# Side chains at the interface of a minibinder and an ArsR/SmtB regulator

The target was a metalloregulator ArsR/SmtB family transcription factor from Corynebacterium.

Target sequence: MSAPTRTSELPVERSLNSHHLSPHESAAIAAAFKVLGDPTRLRLLSLVASDSSMSSAQLEEILEISQPTVSHHLKKLHEVGLIHRYQQGRRVRYTISDEQFAHLARLLMP

Starting binder sequence: SFLRRLRSAARSSRDIGEFLASIAYYALELLAEGEISEEKAARVFSFLESVLESGDVDPEEFWRRLEEILS

Co-folded model of the target and the binder:
């Protein structure tokens, strides 16, 4: 007698139908997914993760997009907490936020 | 085998947020390893946003849609 194996018994099936987040938690997670749903922002995020010393000019050159566009993407990532922005001397620098995505640093280390 | 890893992560998750975060983390891992493009990863995240906002999705349709994006 074969044991029944049903896809309907997977945790995802139960979680999606029987669990919900608070409105605040749901909105925060959805905002992060919305920001990550842009290929250019993902390329920019990957560059920041690989080299936190990159200037906005280098990001503009590598991605072949304008300074206002780079600034817009960085602002969106910062607003949802995926990157931190800080001043180092006369330069503004960006780093990946480990708090928001605990595993992002592992994903981006060679 | 990426779908197998995702299904395994789903079995260990206890709430929709943890489950969707696991999928998101795995998509970022595939992106960093060059296994998927930024376009495919972005489509995964847009799909996850829609699932979270709806709050109720057919599990079979969820896996079908995810597989379609990643294929």
């Amino acid at each position: 007698m074969s044991a029944p194996t049903r896809t309907s018994e997977l945790p995802v099936e139960r979680s999606l139908n029987s669990h919900h987040l608070s409105p605040h938690e749901s909105a925060a997670i959805a905002a992060a997914f919305k920001v990550l749903g842009d290929p250019t922002r993902l390329r920019l995020l990957s560059l920041v993760a690989s080299d936190s010393s990159m200037s906005s000019a280098q990001l503009e050159e590598i991605l072949e997009i304008s300074q206002p566009t780079v600034s817009h993407h960085l602002k969106k990532l910062h607003e949802v907490g995926l990157i931190h922005r800080y001043q180092q001397g006369r330069r503004v620098r960006y780093t990946i936020s480990d708090e928001q995505f605990a595993h992002l640093a592992r994903l981006l280390m060679p | 085998s990426f779908l197998r890893r995702l299904r395994s992560a789903a079995r260990s998750s206890r709430d929709i947020g943890e489950f969707l975060a696991s999928i998101a983390y795995y998509a970022l891992e595939l992106l960093a390893e060059g296994e998927i493009s930024e376009e495919k990863a972005a489509r995964v995240f847009s799909f996850l946003e829609s699932v979270l906002e709806s709050g109720d999705v057919d599990p079979e349709e969820f896996w079908r849609r995810l597989e379609e994006i990643l294929s």

Every structure and every change in binding described here was predicted by computation, and none was measured.

## The surface around target Phe33 and Gly37

The first variant put phenylalanine in place of the binder's Tyr25 and arginine in place of its Ser46, which made little difference to predicted binding. On the binder's second helix, Tyr25 had no steady partner, whereas phenylalanine reached target Leu108. On the third helix, Ser46 had only grazed target Gly37, while arginine lay against it and hydrogen-bonded to its backbone. Despite these new contacts, the starting design remained the parent sequence, the one on which further replacements were made.

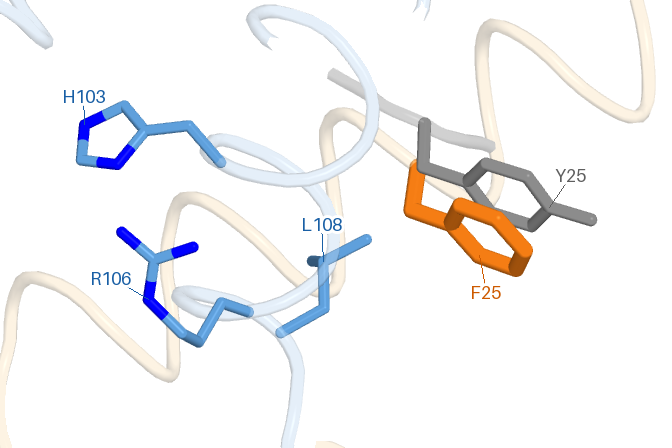
Phenylalanine (orange) in place of binder Tyr25 (gray), with target His103, Arg106 and Leu108 in blue. Each close-up shows one of several predicted models, with close polar atoms joined by dashes; the text goes by what most predictions agree on, which may be fewer bonds.

The variant with arginine in place of Leu20 and tyrosine in place of Phe45 was predicted to bind far worse. Both original residues had rested on target Phe33, and Phe45 also met target Leu36 and Leu42. The variant could not be placed reliably on the target. A charge or a hydroxyl was probably costly to bury in this oily patch, though the two effects could not be separated.

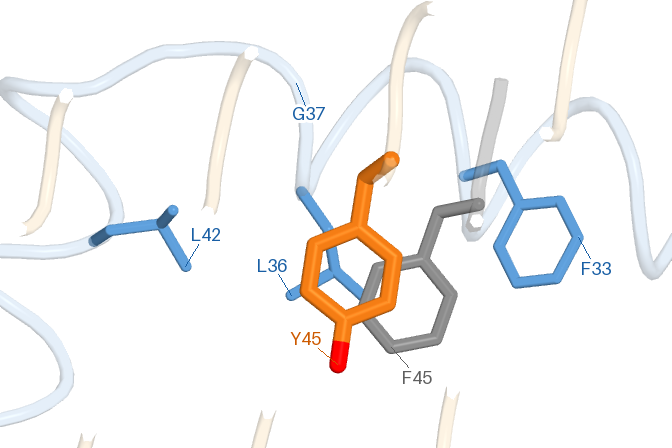
Tyrosine in place of binder Phe45, with target Phe33, Leu36, Gly37 and Leu42.

With arginine in place of Ser46 alone, predicted affinity improved, and this variant became the parent sequence. Arginine again hydrogen-bonded to the backbone of target Gly37, an accessible partner because glycine has no side chain. Elsewhere, binder Leu28 gained contact with target Phe101, and binder Pro59 with target Arg14. By comparison, phenylalanine at position 25 had apparently cancelled this benefit in the first variant.

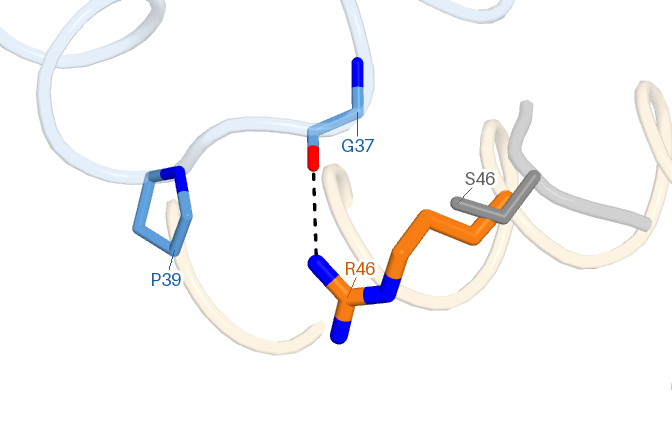
Arginine in place of binder Ser46, with target Gly37 and Pro39.

## The binder's second helix and its surroundings

With valine in place of Gly17, the binder was expected to associate less readily than the parent sequence. This second-helix glycine had brushed target Leu21 and Ile29. Valine settled against Leu21, but binder Ile16 lost that same partner, and binder Phe19 and Pro59 lost target Leu16 and Arg14, respectively. The branched side chain may have made room for itself at its neighbours' expense.

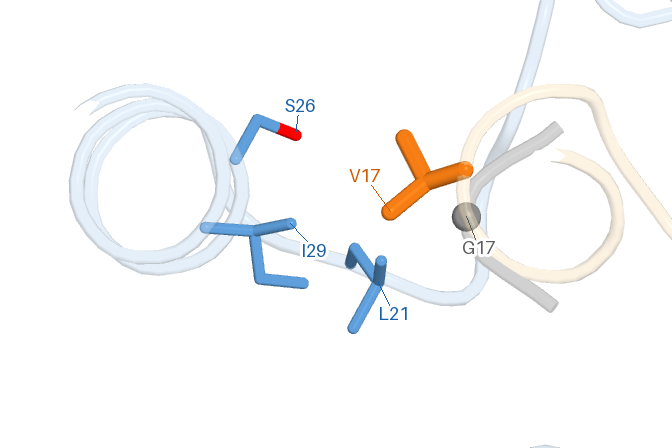
Valine in place of binder Gly17, with target Leu21, Ser26 and Ile29.

Phenylalanine in place of Tyr25, together with alanine in place of Glu38, seemed to hurt modelled binding. Phenylalanine this time touched target Ala105. On the third helix, Glu38 had spanned target Pro39, Leu42 and Arg43; alanine no longer reached Leu42 and offered no negative charge to the arginine. Binder Val57 and Pro59 also lost contacts. Since phenylalanine at position 25 was already suspect, the decline could not be assigned to alanine.

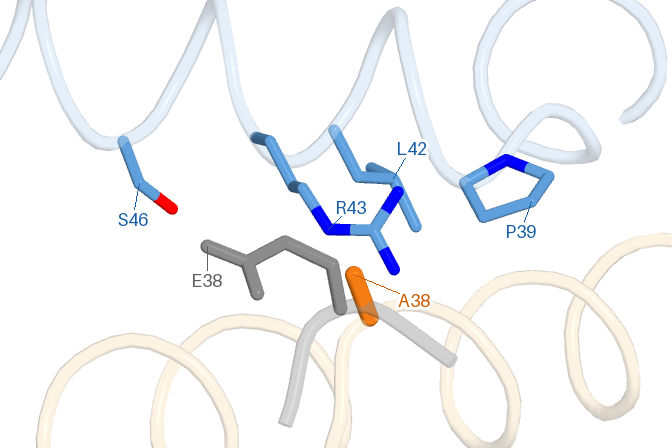
Alanine in place of binder Glu38, with target Pro39, Leu42, Arg43 and Ser46.

With glutamine installed in place of Asp56, the design was predicted to be an inferior binder. This loop aspartate had lightly touched target Leu16 and Asn17, and glutamine found no lasting partner. The binder shifted, separating its Pro59 from target Arg14 and its Phe62 from target Leu16. Aspartate often stabilizes turns, so its value may have lain in shaping the loop.

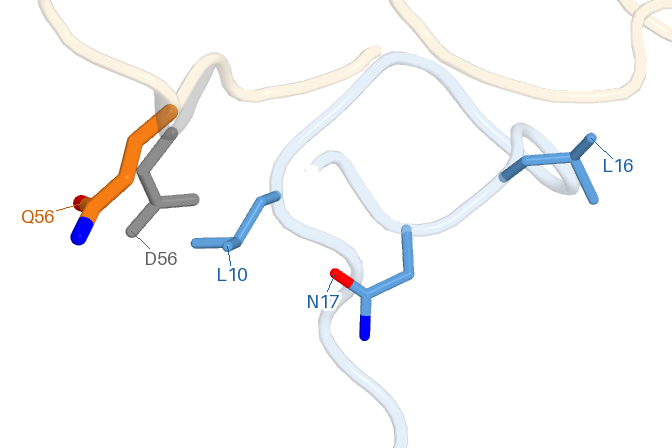
Glutamine in place of binder Asp56, with target Leu10, Leu16 and Asn17.

Asparagine in place of Phe19 and tyrosine in place of Leu30, both on the second helix, made predicted binding better, and both entered the parent sequence. Phe19 had leaned on target Val12 and Leu16, whereas asparagine only skimmed target Pro11. Position 30 had no steady contact before or after. The binder moved, bringing its Asp15 onto target Pro110 and its Leu20 onto target Leu108, while its Leu20 and Ala24 left target Phe33 and its Ile16 left target Leu21. The new seating may have mattered, since the replaced residues' own contacts did not explain the gain.

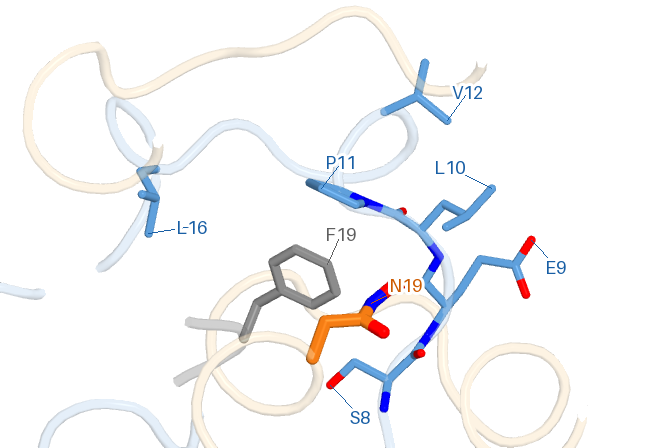
Asparagine in place of binder Phe19, with target residues including Pro11, Val12 and Leu16.

The variant with threonine in place of Gly17 and phenylalanine in place of Leu31 bound worse in the prediction. Threonine held no steady contact, while phenylalanine kept leucine's partner, target Leu42, and added target Ser46. The binder shifted again, regaining contacts with target Phe33 but losing others with target Leu16, Met109 and Pro110. The result fitted a preference for glycine at position 17, without isolating it.

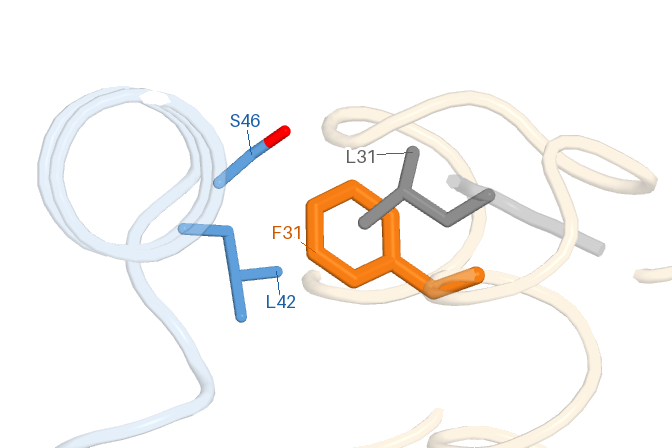
Phenylalanine in place of binder Leu31, with target Leu42 and Ser46.

## The binder's third helix and the hydrophobic centre

Computed affinity improved with alanine in place of Ser22 and isoleucine in place of Leu52, and the pair was carried forward. Position 22 made no steady contact in either form. At position 52, isoleucine kept target Ile29, Ala30 and Phe33 and exchanged target Leu16 for Ser26. Binder Arg14 gained a backbone hydrogen bond with target Glu13, and binder Ala24 and Glu49 picked up target Phe33 and Ala30, respectively. Isoleucine may have fitted better, alanine may have steadied the second helix, or both.

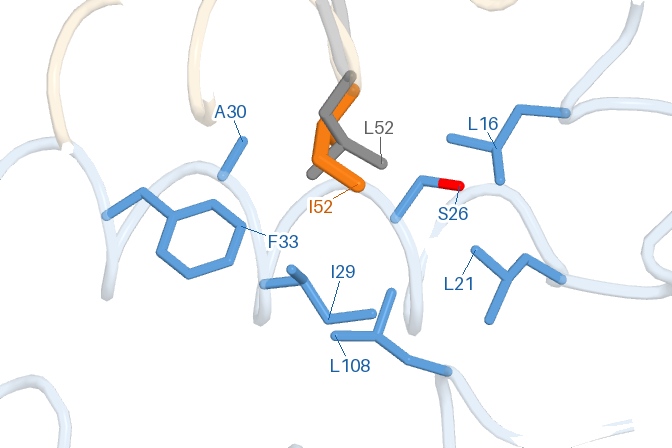
Isoleucine in place of binder Leu52, with target residues including Leu16, Ser26, Ile29, Ala30 and Phe33.

With aspartate in place of Glu38 and glutamate in place of Ala42, the binder was expected to associate far less readily than the parent sequence. No dependable arrangement of the complex emerged. Ala42 had sat against target Gly37, Asp38 and Pro39, where glutamate would plausibly meet both crowding and a like charge. Shortening binder residue 38 could also have drawn it away from target Leu42 and Arg43.

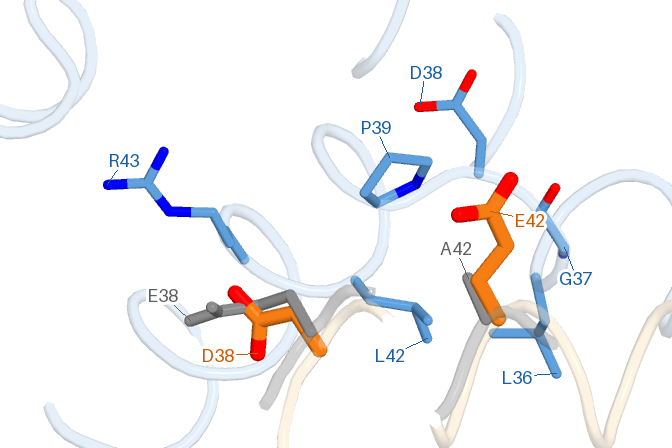
Glutamate in place of binder Ala42 and aspartate in place of binder Glu38, with target Leu36 through Pro39, Leu42 and Arg43.

Arginine in place of Phe45, with phenylalanine in place of Arg46, seemed to hurt predicted binding severely, and left the binder's position uncertain. The swap preserved composition but presumably mismatched both sites. It put a charge where a ring had met target Phe33, Leu36 and Leu42, and a ring incapable of hydrogen bonding where arginine had bonded to target Gly37.

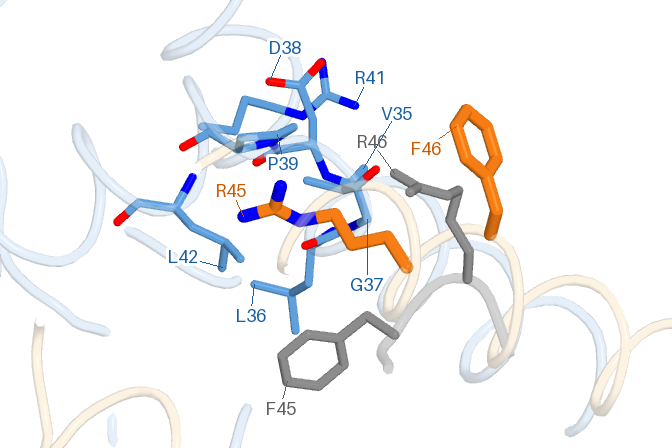
Arginine in place of binder Phe45 and phenylalanine in place of binder Arg46, laid onto the parent's pose, with target residues including Leu36, Gly37 and Leu42.

With methionine in place of Ala24 and isoleucine in place of Phe62, the design was predicted to be a roughly equivalent binder, and the parent sequence stood. Methionine kept target Phe33 and extended to target Phe101 and Leu104, while binder Ala21 and Tyr25 gained contacts nearby. On the fourth helix, however, isoleucine gave up phenylalanine's contact with target Val12, which binder Ile16 also lost. Gains on one flank may have balanced losses on the other.

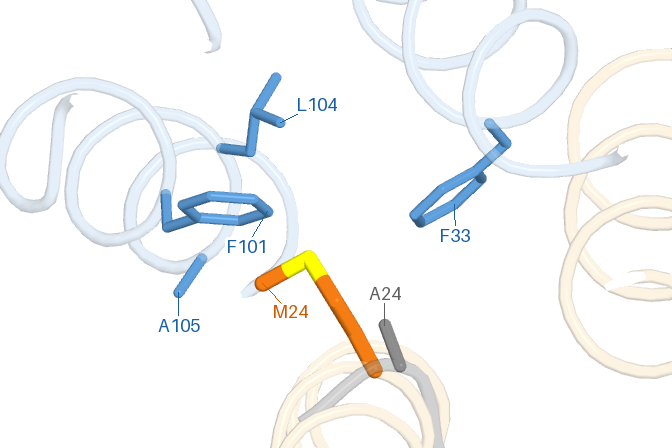
Methionine in place of binder Ala24, with target Phe33, Phe101, Leu104 and Ala105.

Lysine in place of Glu38 and tyrosine in place of Ile52 made predicted binding far worse. Without a trustworthy structure of the variant, only the old contacts offered clues. Lysine would have brought a positive charge beside target Arg43, and tyrosine may have been too large for isoleucine's place among target Ser26, Ile29, Ala30 and Phe33. Either could have been responsible.

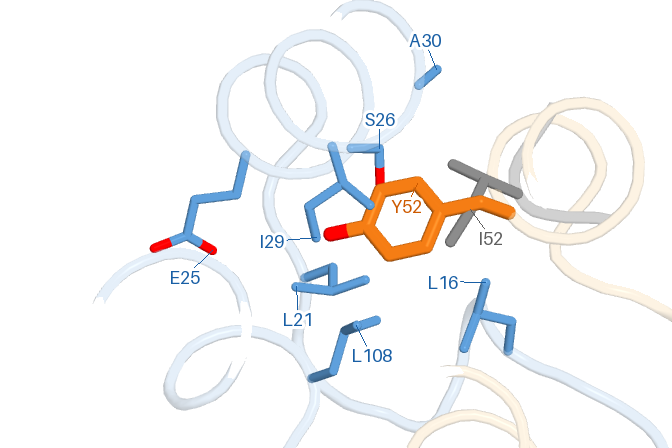
Tyrosine in place of binder Ile52, laid onto the parent's pose, with target residues including Ser26, Ile29 and Ala30.

The variant with only leucine in place of Phe45 was predicted to bind far worse, and found no convincing seat on the target. Leucine is also nonpolar, so hydrophobicity alone was apparently insufficient. The size and flat shape of phenylalanine were probably needed to bridge target Phe33, Leu36 and Leu42, which also fitted the earlier variants carrying tyrosine or arginine there.

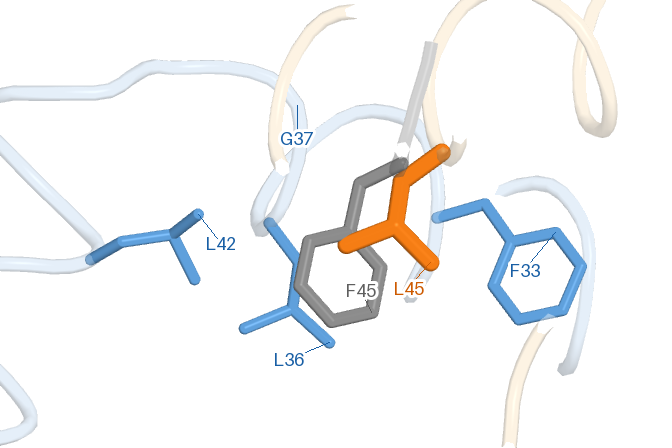
Leucine in place of binder Phe45, with target Phe33, Leu36, Gly37 and Leu42.

## Contacts toward the two ends of the target chain

With isoleucine in place of Leu28, predicted affinity stayed about level, and the parent sequence was kept. Leucine had reached from the second helix to target Phe101, whereas isoleucine made no steady contact. Binder Trp63 also left target Val12. Neither contact appeared essential.

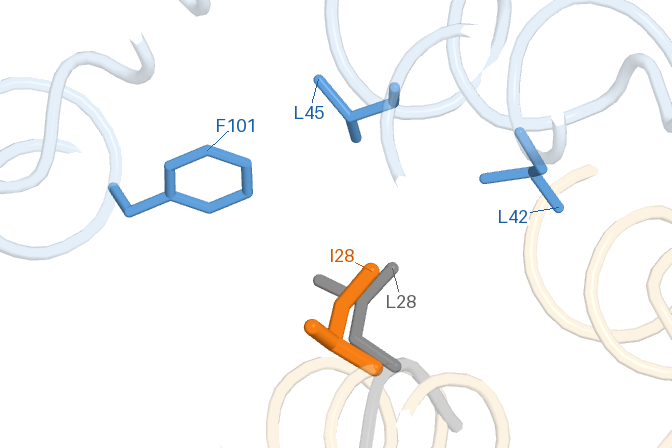
Isoleucine in place of binder Leu28, with target Leu42, Leu45 and Phe101.

The variant with phenylalanine in place of Arg7 and isoleucine in place of Val51 was expected to associate about as readily as the parent sequence, and was not adopted. On the first helix, phenylalanine kept arginine's contact with target Leu10 and added target Thr7. Position 51 only grazed target Leu16 in either form, and binder Trp63 again lost target Val12. Extra packing so near the end of the target chain may have been worth little.

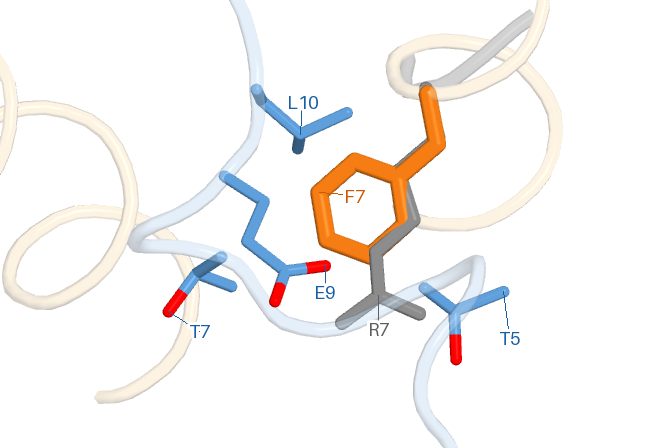
Phenylalanine in place of binder Arg7, with target Thr5, Thr7, Glu9 and Leu10.

Isoleucine in place of Val51, on its own, seemed to do little to modelled binding and was also left behind. This third-helix position lost its faint touch on target Leu16, and binder Trp63 parted from target Val12. The result suggested that the preceding pair had not concealed large opposing effects.

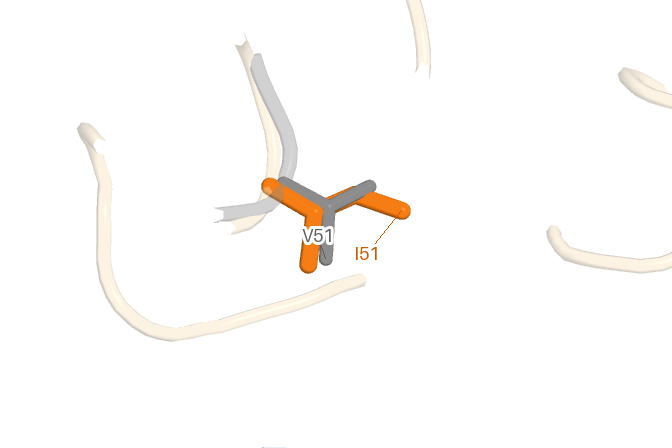
Isoleucine in place of binder Val51, with no target residue close enough to be drawn.

## The interface as a whole

The best design combined asparagine in place of Phe19, alanine in place of Ser22, tyrosine in place of Leu30, arginine in place of Ser46 and isoleucine in place of Leu52. It was predicted to bind far better than the starting design, with a confidently modelled interface.

Final binder sequence: SFLRRLRSAARSSRDIGENLAAIAYYALEYLAEGEISEEKAARVFRFLESVIESGDVDPEEFWRRLEEILS

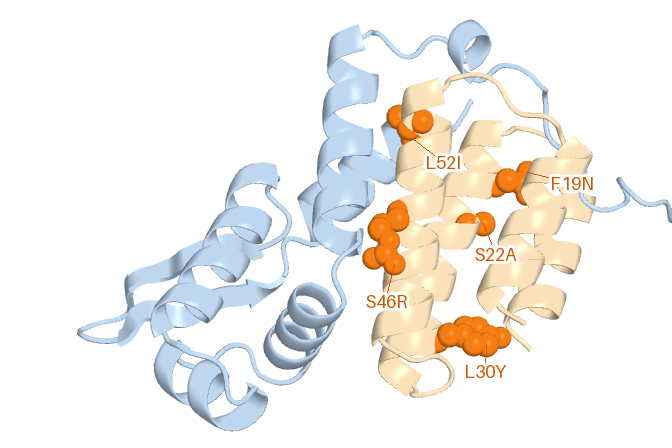
The whole final complex, with the target in pale blue, the binder in pale orange and the side chains that differ from the start as orange spheres.

The predictions favored a binder whose third helix lay along the target from Ser26 to Arg43. They called most clearly for phenylalanine at binder position 45, against target Phe33, Leu36 and Leu42, and arginine at position 46, reaching the backbone of target Gly37. Evidence from paired replacements, which was less certain, favored small alanine at position 42, glutamate at position 38 beside target Arg43, and an aliphatic residue such as isoleucine at position 52.

Around this centre, the predictions favored keeping binder Gly17, Asp56 and probably Tyr25, and adopting Asn19 with Tyr30, although these made little direct contact. They argued against changing the ring at position 45 and adding bulk at position 17, and more tentatively against charge at position 20, a large aromatic at position 52, and like charges beside target Asp38 or Arg43. Extra hydrophobic contacts on the flanks did not by themselves ensure better predicted binding.